A nanobody against the Eikenella gp18 domain protein

The surface covered by this nanobody consisted of a few strands and the loops beside them, with aliphatic, aromatic and charged side chains lying close together. It belongs to a cyanophage baseplate Pam3 plug gp18 domain-containing protein from Eikenella. All structures and effects on binding described here were computed, and none was measured.

Target sequence: MEAVKIPFSDQNDFVVEAELDEMTCFLHLAWNDDEAMWTLSLENAENDVILSGIRLVSDWPLLGRFRHLAVPKGELVAVSLDGQPIGRQSFADGSAELVYLPAQTT

Starting nanobody: EVQLVESGGGLVQPGGSLTLSCAASGFTVSDSKMAWYRQAPGKKRELVAGILFGGYLRYMDSVKGRFTISRDNAKNSVYLQMNSLRAEDTAVYYCAAKTRERGDETYWGQGTLVTVSS

Modelled complex:
Amino acid sequence: MEAVKIPFSDQNDFVVEAELDEMTCFLHLAWNDDEAMWTLSLENAENDVILSGIRLVSDWPLLGRFRHLAVPKGELVAVSLDGQPIGRQSFADGSAELVYLPAQTT
Amino acid sequence: EVQLVESGGGLVQPGGSLTLSCAASGFTVSDSKMAWYRQAPGKKRELVAGILFGGYLRYMDSVKGRFTISRDNAKNSVYLQMNSLRAEDTAVYYCAAKTRERGDETYWGQGTLVTVSS
């Protein structure tokens, strides 16, 4: 199963609707100027908050430590395509991508 | 002390094959994100292939079907099998790692040169 790329807007704060392993999710993405990093909040289709303000650490499995919550069964990873730290423009300029790896991936 | 030592680079003809090796010490590759990056002169460094945390594989589009990343936990090593090589694959190839304990730090090897030329 191929990875699903999450589209990024060139805004400091925005919401992406995505279907992750047949679960409709709202991903709230926000740039934190003070910490120089992106954060992610996750809501289900009913707008119940599942995750709030988790840090988008590069190359780290973002959902793996939250399996006790109702997160999608796959994995979400911010991947640096040039090996540099992920900055404000990294997703917009294509030097990084946020990808969802479906649970059926081996 | 974390160390990554690349080897296996060299001169190869177009259409040829080459296997790069990355020997790791100071951490366990099976518990880590491991990747190969490459950089040609005057170009940006780019991800070639990776074994992400959780074992997920990621390849750049231009190498899919030609390159295979793998690891050998007994030798604590990572490999890049490169087949059907093209001139545009010419670059210095770097092994990179993020460990579970220091996930905010990327460790880099010194690089191994691959030249694809007639």

Residues are numbered sequentially along each chain, without an antibody scheme, and all mutations were in the binder. Each trial was made from and compared with the parent sequence, the best design up to that point, and its mutations were kept only if it improved on that parent.

In the starting model, the binder's framework residues Tyr37, Arg45, Leu47 and Trp108 lay against the target from Ser80 to Gly83. The CDR loops reached the target's loop of Asp59, Trp60 and Pro61, as well as its Glu97 and Leu101.

Trial 1 was Lys33Arg + Phe53Tyr + Tyr56Met + Lys98Tyr. Lys33 in CDR1 and Lys98 in CDR3 had formed salt bridges with target Asp59, while in CDR2 Phe53 had covered target Asp59, Trp60 and Pro61, and Tyr56 had rested on target Leu101. The combination was predicted to be deleterious. The binder could not be placed reliably, so no single mutation could be blamed.

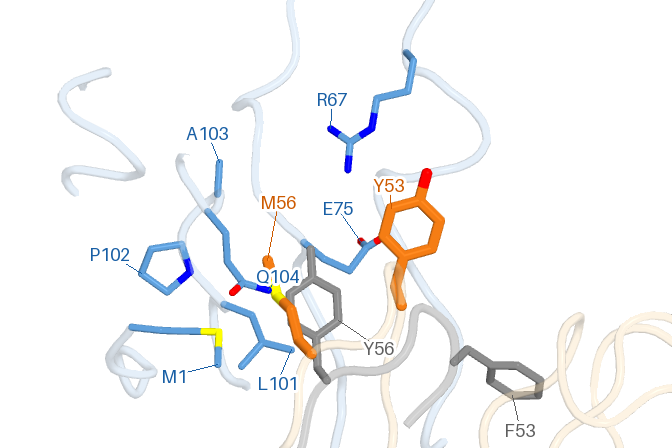
Tyr56Met and Phe53Tyr are shown with target Glu75 and Leu101, with old side chains in gray, new ones in orange and target residues in blue. Here and below, any dashes link polar atoms that lie close in one sampled model; the description keeps to bonds found in a majority of the models.

Trial 2, Phe53Asn + Arg100Lys, replaced the same phenyl ring and a CDR3 arginine that had grazed target Trp60. The predicted effect was deleterious, and the binding geometry was uncertain. A polar amide may have suited the target's tryptophan and proline poorly, though that mutation was not tested alone.

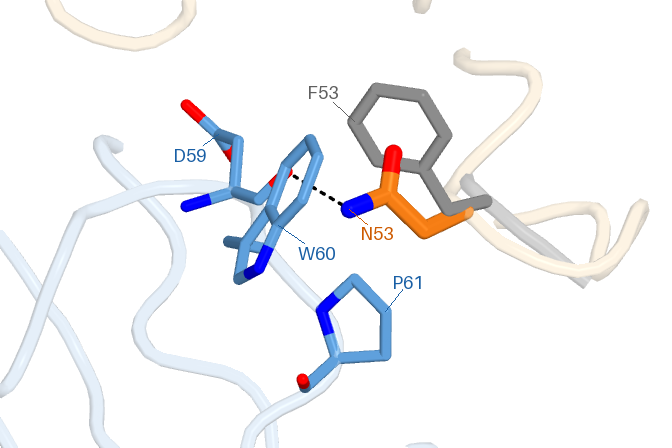
Phe53Asn is shown with target Asp59, Trp60 and Pro61.

In trial 3, Phe53Arg + Tyr56Met exchanged the CDR2 rings that had met the target's Trp60 loop and Leu101. This pair was predicted to be deleterious and gave no dependable complex. Two flexible side chains may have located CDR2 less firmly than the rings had.

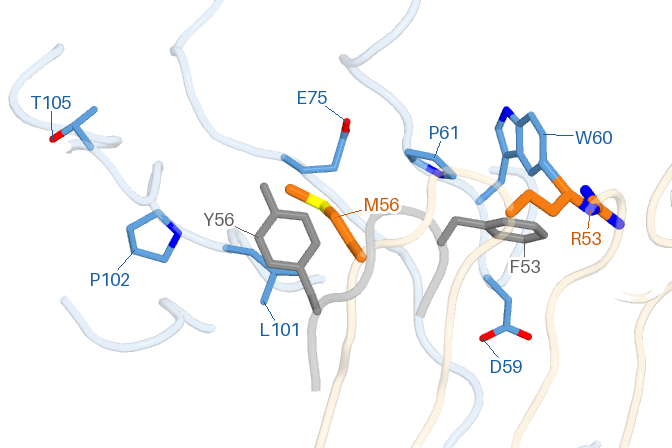
Tyr56Met and Phe53Arg appear with target Trp60, Pro61 and Leu101.

Trial 4 combined Tyr56Ala + Thr99Ile + Arg100Lys + Gly103Phe. Tyr56 had leaned on target Leu101, and the three CDR3 residues had only skimmed target Trp60. The set was predicted to be deleterious. With no trustworthy model of the interface, loss of the tyrosine ring could not be separated from added bulk in CDR3.

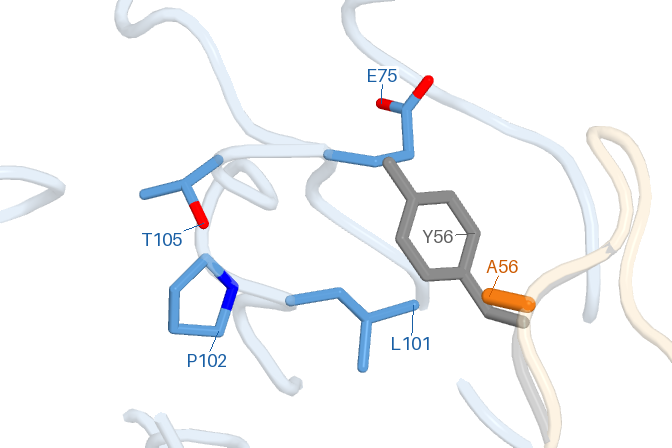
Tyr56Ala is drawn with target Glu75, Leu101 and Pro102.

Trial 5, Tyr56Thr + Thr99Arg, changed the tyrosine on target Leu101 and the threonine at the edge of target Trp60. It was predicted to be deleterious, leaving the binder's position unresolved. Threonine at 56 may have been too short to stand in for the ring.

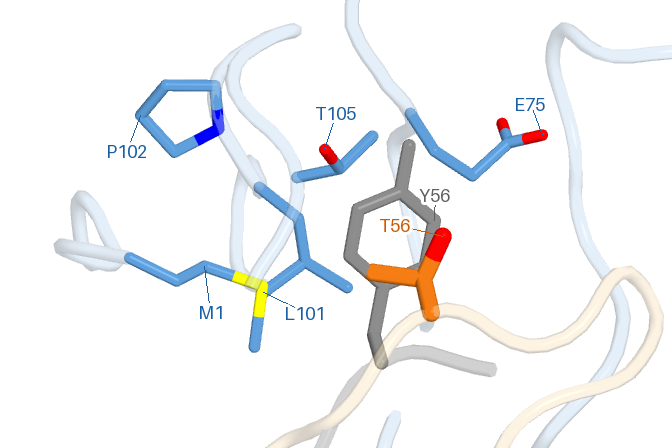
Tyr56Thr is drawn with target Glu75, Leu101 and Pro102.

Trial 6 was Gly103Pro, at a CDR3 glycine that had made only glancing contact with target Trp60. It was predicted to be strongly beneficial and entered the parent sequence. The proline lay against Trp60, while binder Lys98 lost its salt bridge to target Asp59. Proline offers an indole a nonpolar surface that glycine lacks and also restricts the backbone, and either property could have contributed.

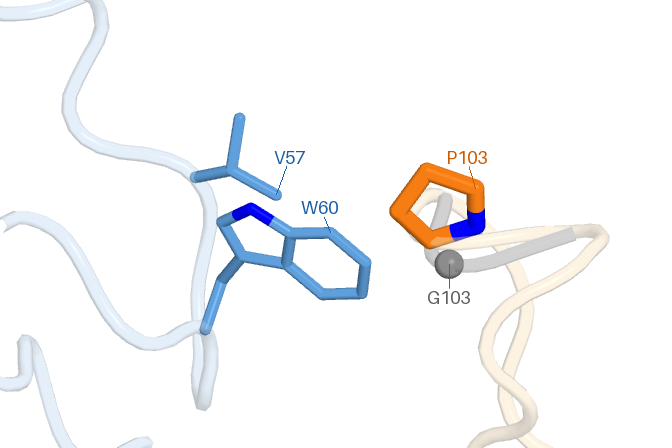
Gly103Pro is shown with target Val57 and Trp60.

In trial 7, Arg100Lys + Pro103Ala altered the arginine bordering target Trp60 and the proline resting on it. The outcome was predicted to be deleterious. Neither new residue held a consistent contact, although binder Lys98 regained its salt bridge to target Asp59 and added a hydrogen bond to target Ser58. These polar gains apparently did not make up for leaving the tryptophan less covered.

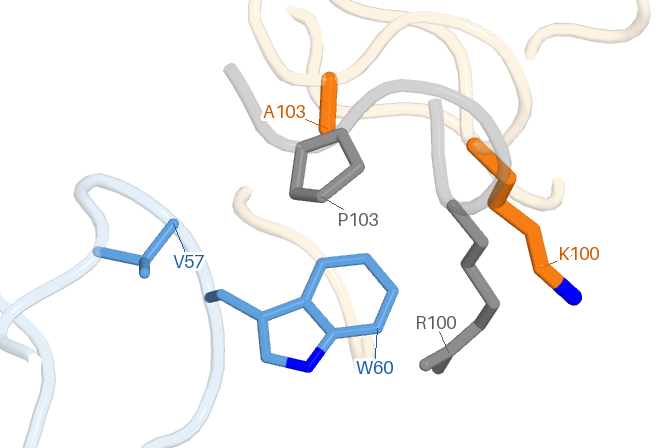
Pro103Ala and Arg100Lys appear with target Val57 and Trp60.

Trial 8, Thr99His + Pro103Arg, replaced a threonine that had brushed target Trp60 and the proline seated against it. The pair was predicted to be strongly deleterious, and no clear binding mode emerged. A long, charged side chain at 103 was plausibly a poor substitute for a compact nonpolar one.

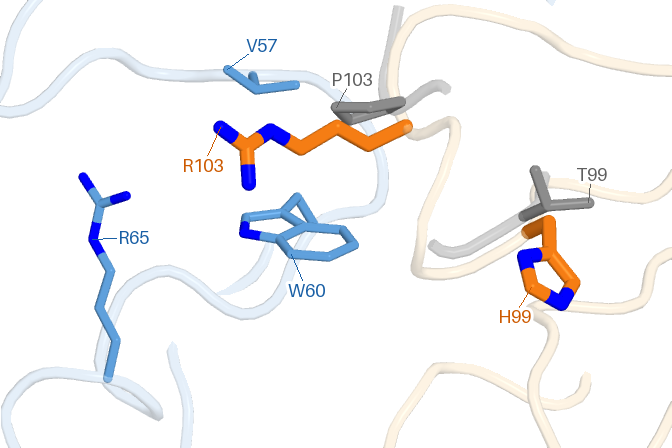
Pro103Arg and Thr99His appear with target Val57, Trp60 and Arg65.

Trial 9 was Tyr56Ile + Thr99Leu + Arg100Leu + Pro103Tyr. In this parent, Tyr56 touched target Glu75 and Leu101, and the other three sat on or near target Trp60. The predicted effect was strongly deleterious. The complex was too uncertain to read, but making CDR3 generally more hydrophobic was evidently not enough.

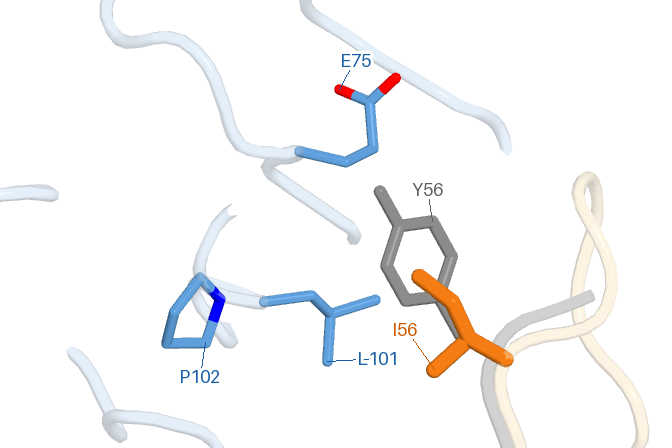
Tyr56Ile is shown with target Glu75, Leu101 and Pro102, with the variant laid onto the parent's pose.

Trial 10 brought together Thr28Ser + Tyr56Gly + Arg100Pro + Pro103Ile. Thr28 in CDR1 had no regular partner, Tyr56 had met target Glu75 and Leu101, and the CDR3 pair had adjoined target Trp60. The variant was predicted to be strongly deleterious and had no well-defined placement. A new glycine and a relocated proline could have disturbed two loops at once, so little could be concluded about any one side chain.

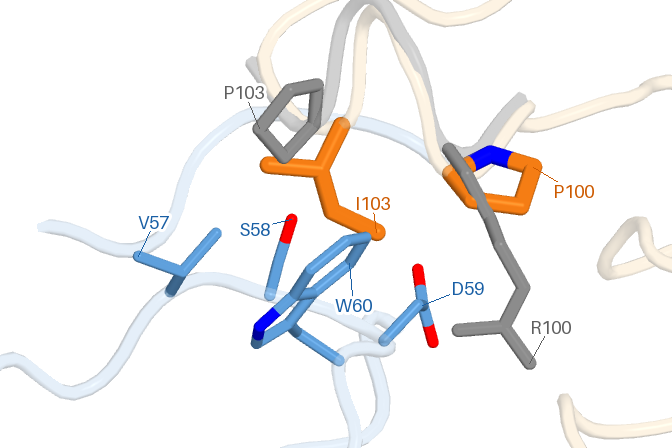
Pro103Ile and Arg100Pro are shown with target Val57 through Trp60, with the variant laid onto the parent's pose.

Trial 11 made the single mutation Arg100Val, at the arginine on the fringe of target Trp60. It was predicted to be deleterious. Yet the valine made fuller contact with Trp60, and binder Lys98 gained a hydrogen bond to target Ser58. The contacts did not explain this result.

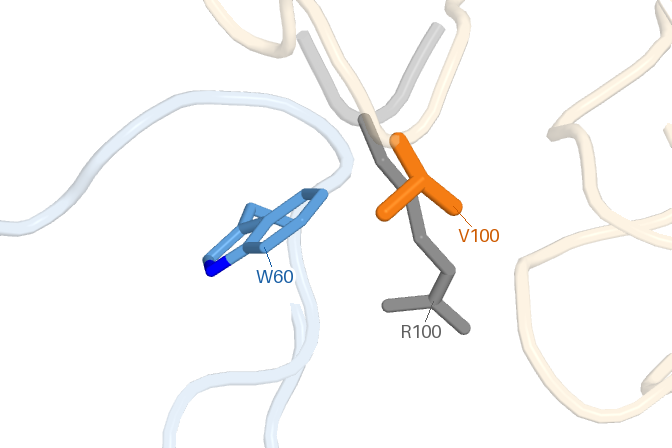
Arg100Val is drawn with target Trp60.

Trial 12, Lys98Leu, changed the CDR3 lysine that had lain against target Asp59. This was predicted to be strongly deleterious, and the binder lost its defined position. Although the parent lacked the salt bridge, lysine probably still complemented this acidic loop in a way that leucine, with no charge or side-chain hydrogen bond donor, could not.

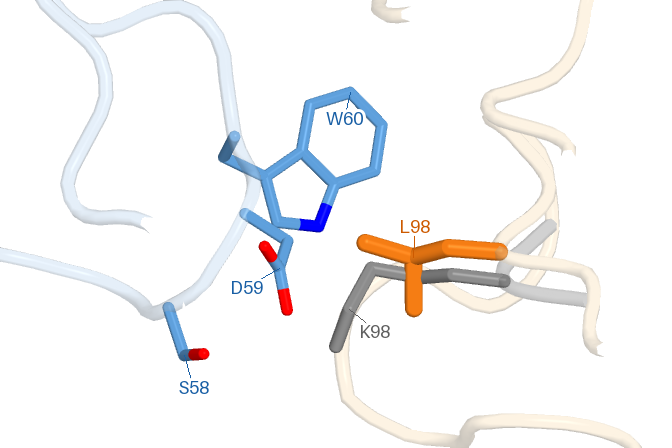
Lys98Leu is drawn with target Ser58, Asp59 and Trp60.

In trial 13, Phe53Ala + Arg100Ala shortened the residue lying on target Trp60 and Pro61 and the arginine skirting Trp60. The pair was predicted to be strongly beneficial, and both alanines were carried forward. Ala100 sat against Trp60, while Ala53 only brushed target Pro61, Glu75 and Leu101. Binder Lys33 gave up target Asp59 for Trp60, and binder Leu52 gained contact with target Val79 and Leu101. Removing bulk may have let the loops settle closer, though neither mutation could be credited alone.

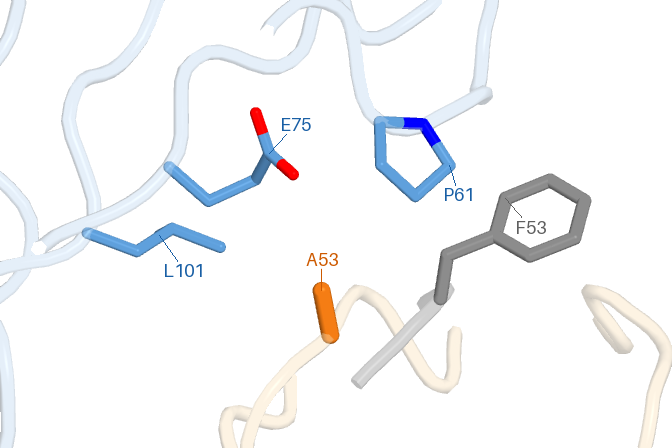
Phe53Ala is shown with target Pro61, Glu75 and Leu101, with the old binder laid onto the new pose.

Trial 14 was Arg58Tyr, at a CDR2 arginine that had formed a salt bridge with target Glu97. The mutation was predicted to be deleterious. The tyrosine rested on target Val79 instead, and binder Leu52 shifted from target Val79 and Leu101 to Val77. Binder Gly54 lost a backbone hydrogen bond to target Gln104, while binder Lys33 recovered its salt bridge to target Asp59. In this background, the new contacts seemingly did not repay those lost.

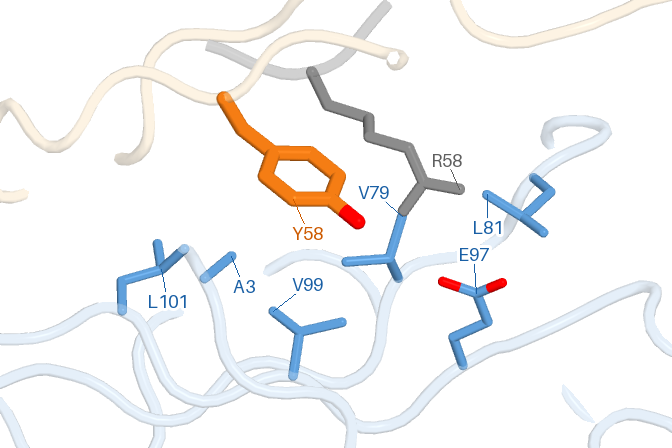
Arg58Tyr appears with target Val79, Leu81, Glu97 and Leu101.

Trial 15 combined Asp31Leu + Tyr56Arg + Lys98Pro + Ala100Trp. Asp31 in CDR1 had grazed target Trp60, and Ala100 had sat against it. Tyr56 had touched target Met1, Leu101 and Gln104 and hydrogen-bonded to the Pro102 backbone, while Lys98 had run along target Ser58 to Trp60, hydrogen-bonding to the serine. The set was predicted to be strongly deleterious and yielded no reliable structure. Proline could not have supplied the lysine's hydrogen bonds, which was one of several possible causes.

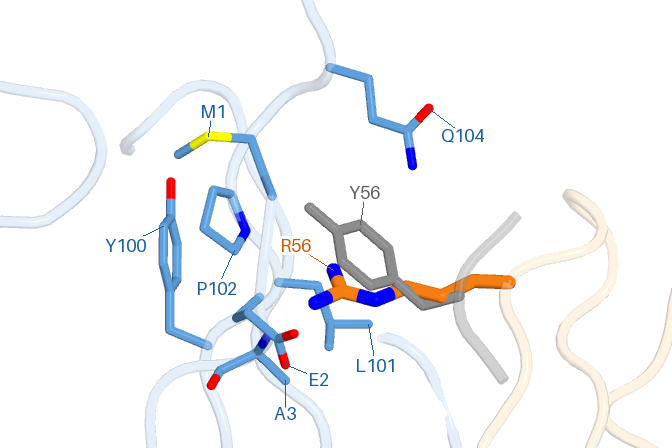
Tyr56Arg is shown with target Met1, Leu101, Pro102 and Gln104, with the variant laid onto the parent's pose.

Trial 16 combined Lys33Tyr + Gly54Asp + Arg58Tyr + Pro103Ile. Lys33 had touched target Trp60 and Pro61, the Gly54 backbone had bonded to target Gln104, Arg58 had paired with target Glu97, and Pro103 had rested on Trp60. The set was predicted to be beneficial, and all four mutations joined the parent sequence.

Tyr33 now lay over target Asp59 and Trp60, Tyr58 spanned target Val79 and Leu101, and Ile103 reached target Val57 as well as Trp60. Asp54 met target Pro61 and Glu75, despite sharing the glutamate's charge. Binder Ala53 closed onto target Trp60 and Pro61, binder Leu52 moved to target Val77, and binder Tyr56 lost its hydrogen bond to target Pro102. Broader nonpolar coverage was a plausible reason for the gain. Both Arg58Tyr and Pro103Ile had appeared in poorer variants, so either their effects depended on context or the other mutations outweighed them.

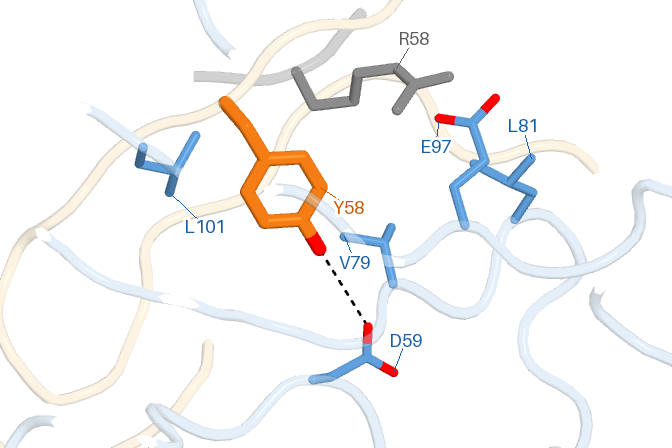
Arg58Tyr appears with target Val79, Glu97 and Leu101.

Trial 17, Tyr56Gly, removed a side chain that had contacted target Gly74, Glu75, Leu101 and Gln104. The predicted effect was deleterious. Glycine kept no lasting contact, which suggested that the broad ring helped by bridging two stretches of the target chain. That reading also fitted the earlier variants that replaced this tyrosine.

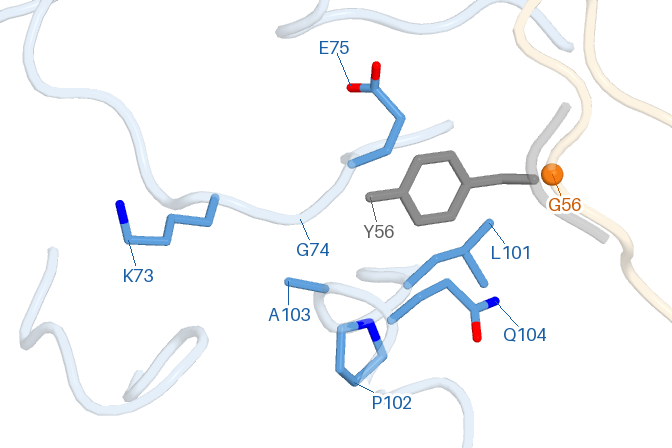
Tyr56Gly is drawn with target Gly74, Glu75, Leu101 and Gln104.

Trial 18, Asp54Ile, replaced the aspartate lying against target Pro61 and the like-charged Glu75. It was predicted to be strongly deleterious. Isoleucine touched the same two residues, but binder Ala53 lost target Pro61, binder Tyr56 lost target Gly74, and binder Lys98 lost its hydrogen bond to the backbone of target Ser58. The bulkier, branched side chain may have nudged its neighbours out of place, costing more than any relief of charge repulsion.

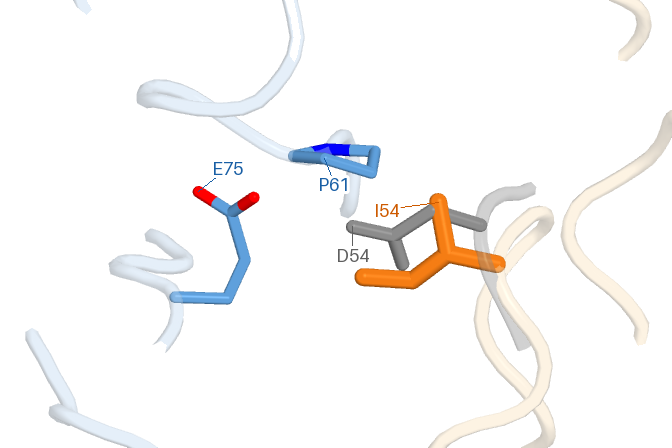
Asp54Ile is drawn with target Pro61 and Glu75.

The best design overall came from trial 16 and differed from the start by Lys33Tyr + Phe53Ala + Gly54Asp + Arg58Tyr + Arg100Ala + Gly103Ile. Together these were predicted to be strongly beneficial, and the interface was modelled with confidence.

Final nanobody: EVQLVESGGGLVQPGGSLTLSCAASGFTVSDSYMAWYRQAPGKKRELVAGILADGYLYYMDSVKGRFTISRDNAKNSVYLQMNSLRAEDTAVYYCAAKTAERIDETYWGQGTLVTVSS

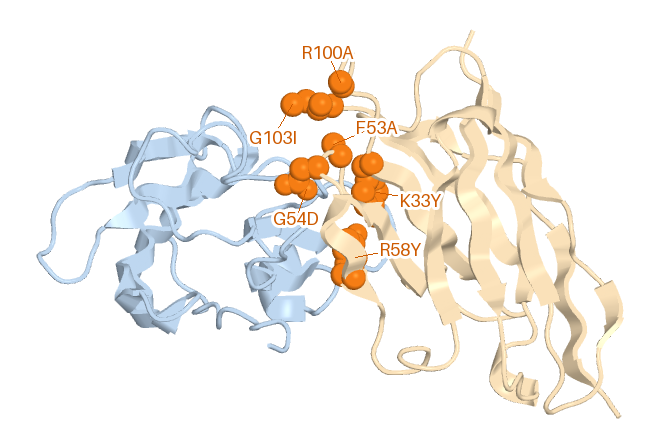
The whole final complex is shown with the target in pale blue, the binder in pale orange and the side chains that differ from the start as orange spheres.

The predictions favored a binder that surrounded target Trp60, using alanines at 53 and 100, tyrosine at 33, and a medium-sized nonpolar residue, proline or isoleucine, at 103. Polar contacts flanked this cluster, with binder Lys98 hydrogen-bonded to target Ser58 and binder Asp104 paired with target Arg55. Binder Leu52, Tyr56 and Tyr58 covered the target's strand residues Val77, Val79 and Leu101, although tyrosine at 58 was favored only in combination. The binder's framework residues Tyr37, Leu47, Met60 and Trp108 held the target from Ser80 to Gly83 and were never varied.

The clearest things to avoid, each predicted to be deleterious on its own, were leucine in place of Lys98, glycine in place of Tyr56, isoleucine in place of Asp54 and valine in place of Arg100. Aromatic or charged residues at 103 also fared poorly, though only ever tested with other mutations. Salt bridges to target Asp59 and Glu97 appeared dispensable, and the predictions instead favored a close fit around the tryptophan and across the neighbouring strands.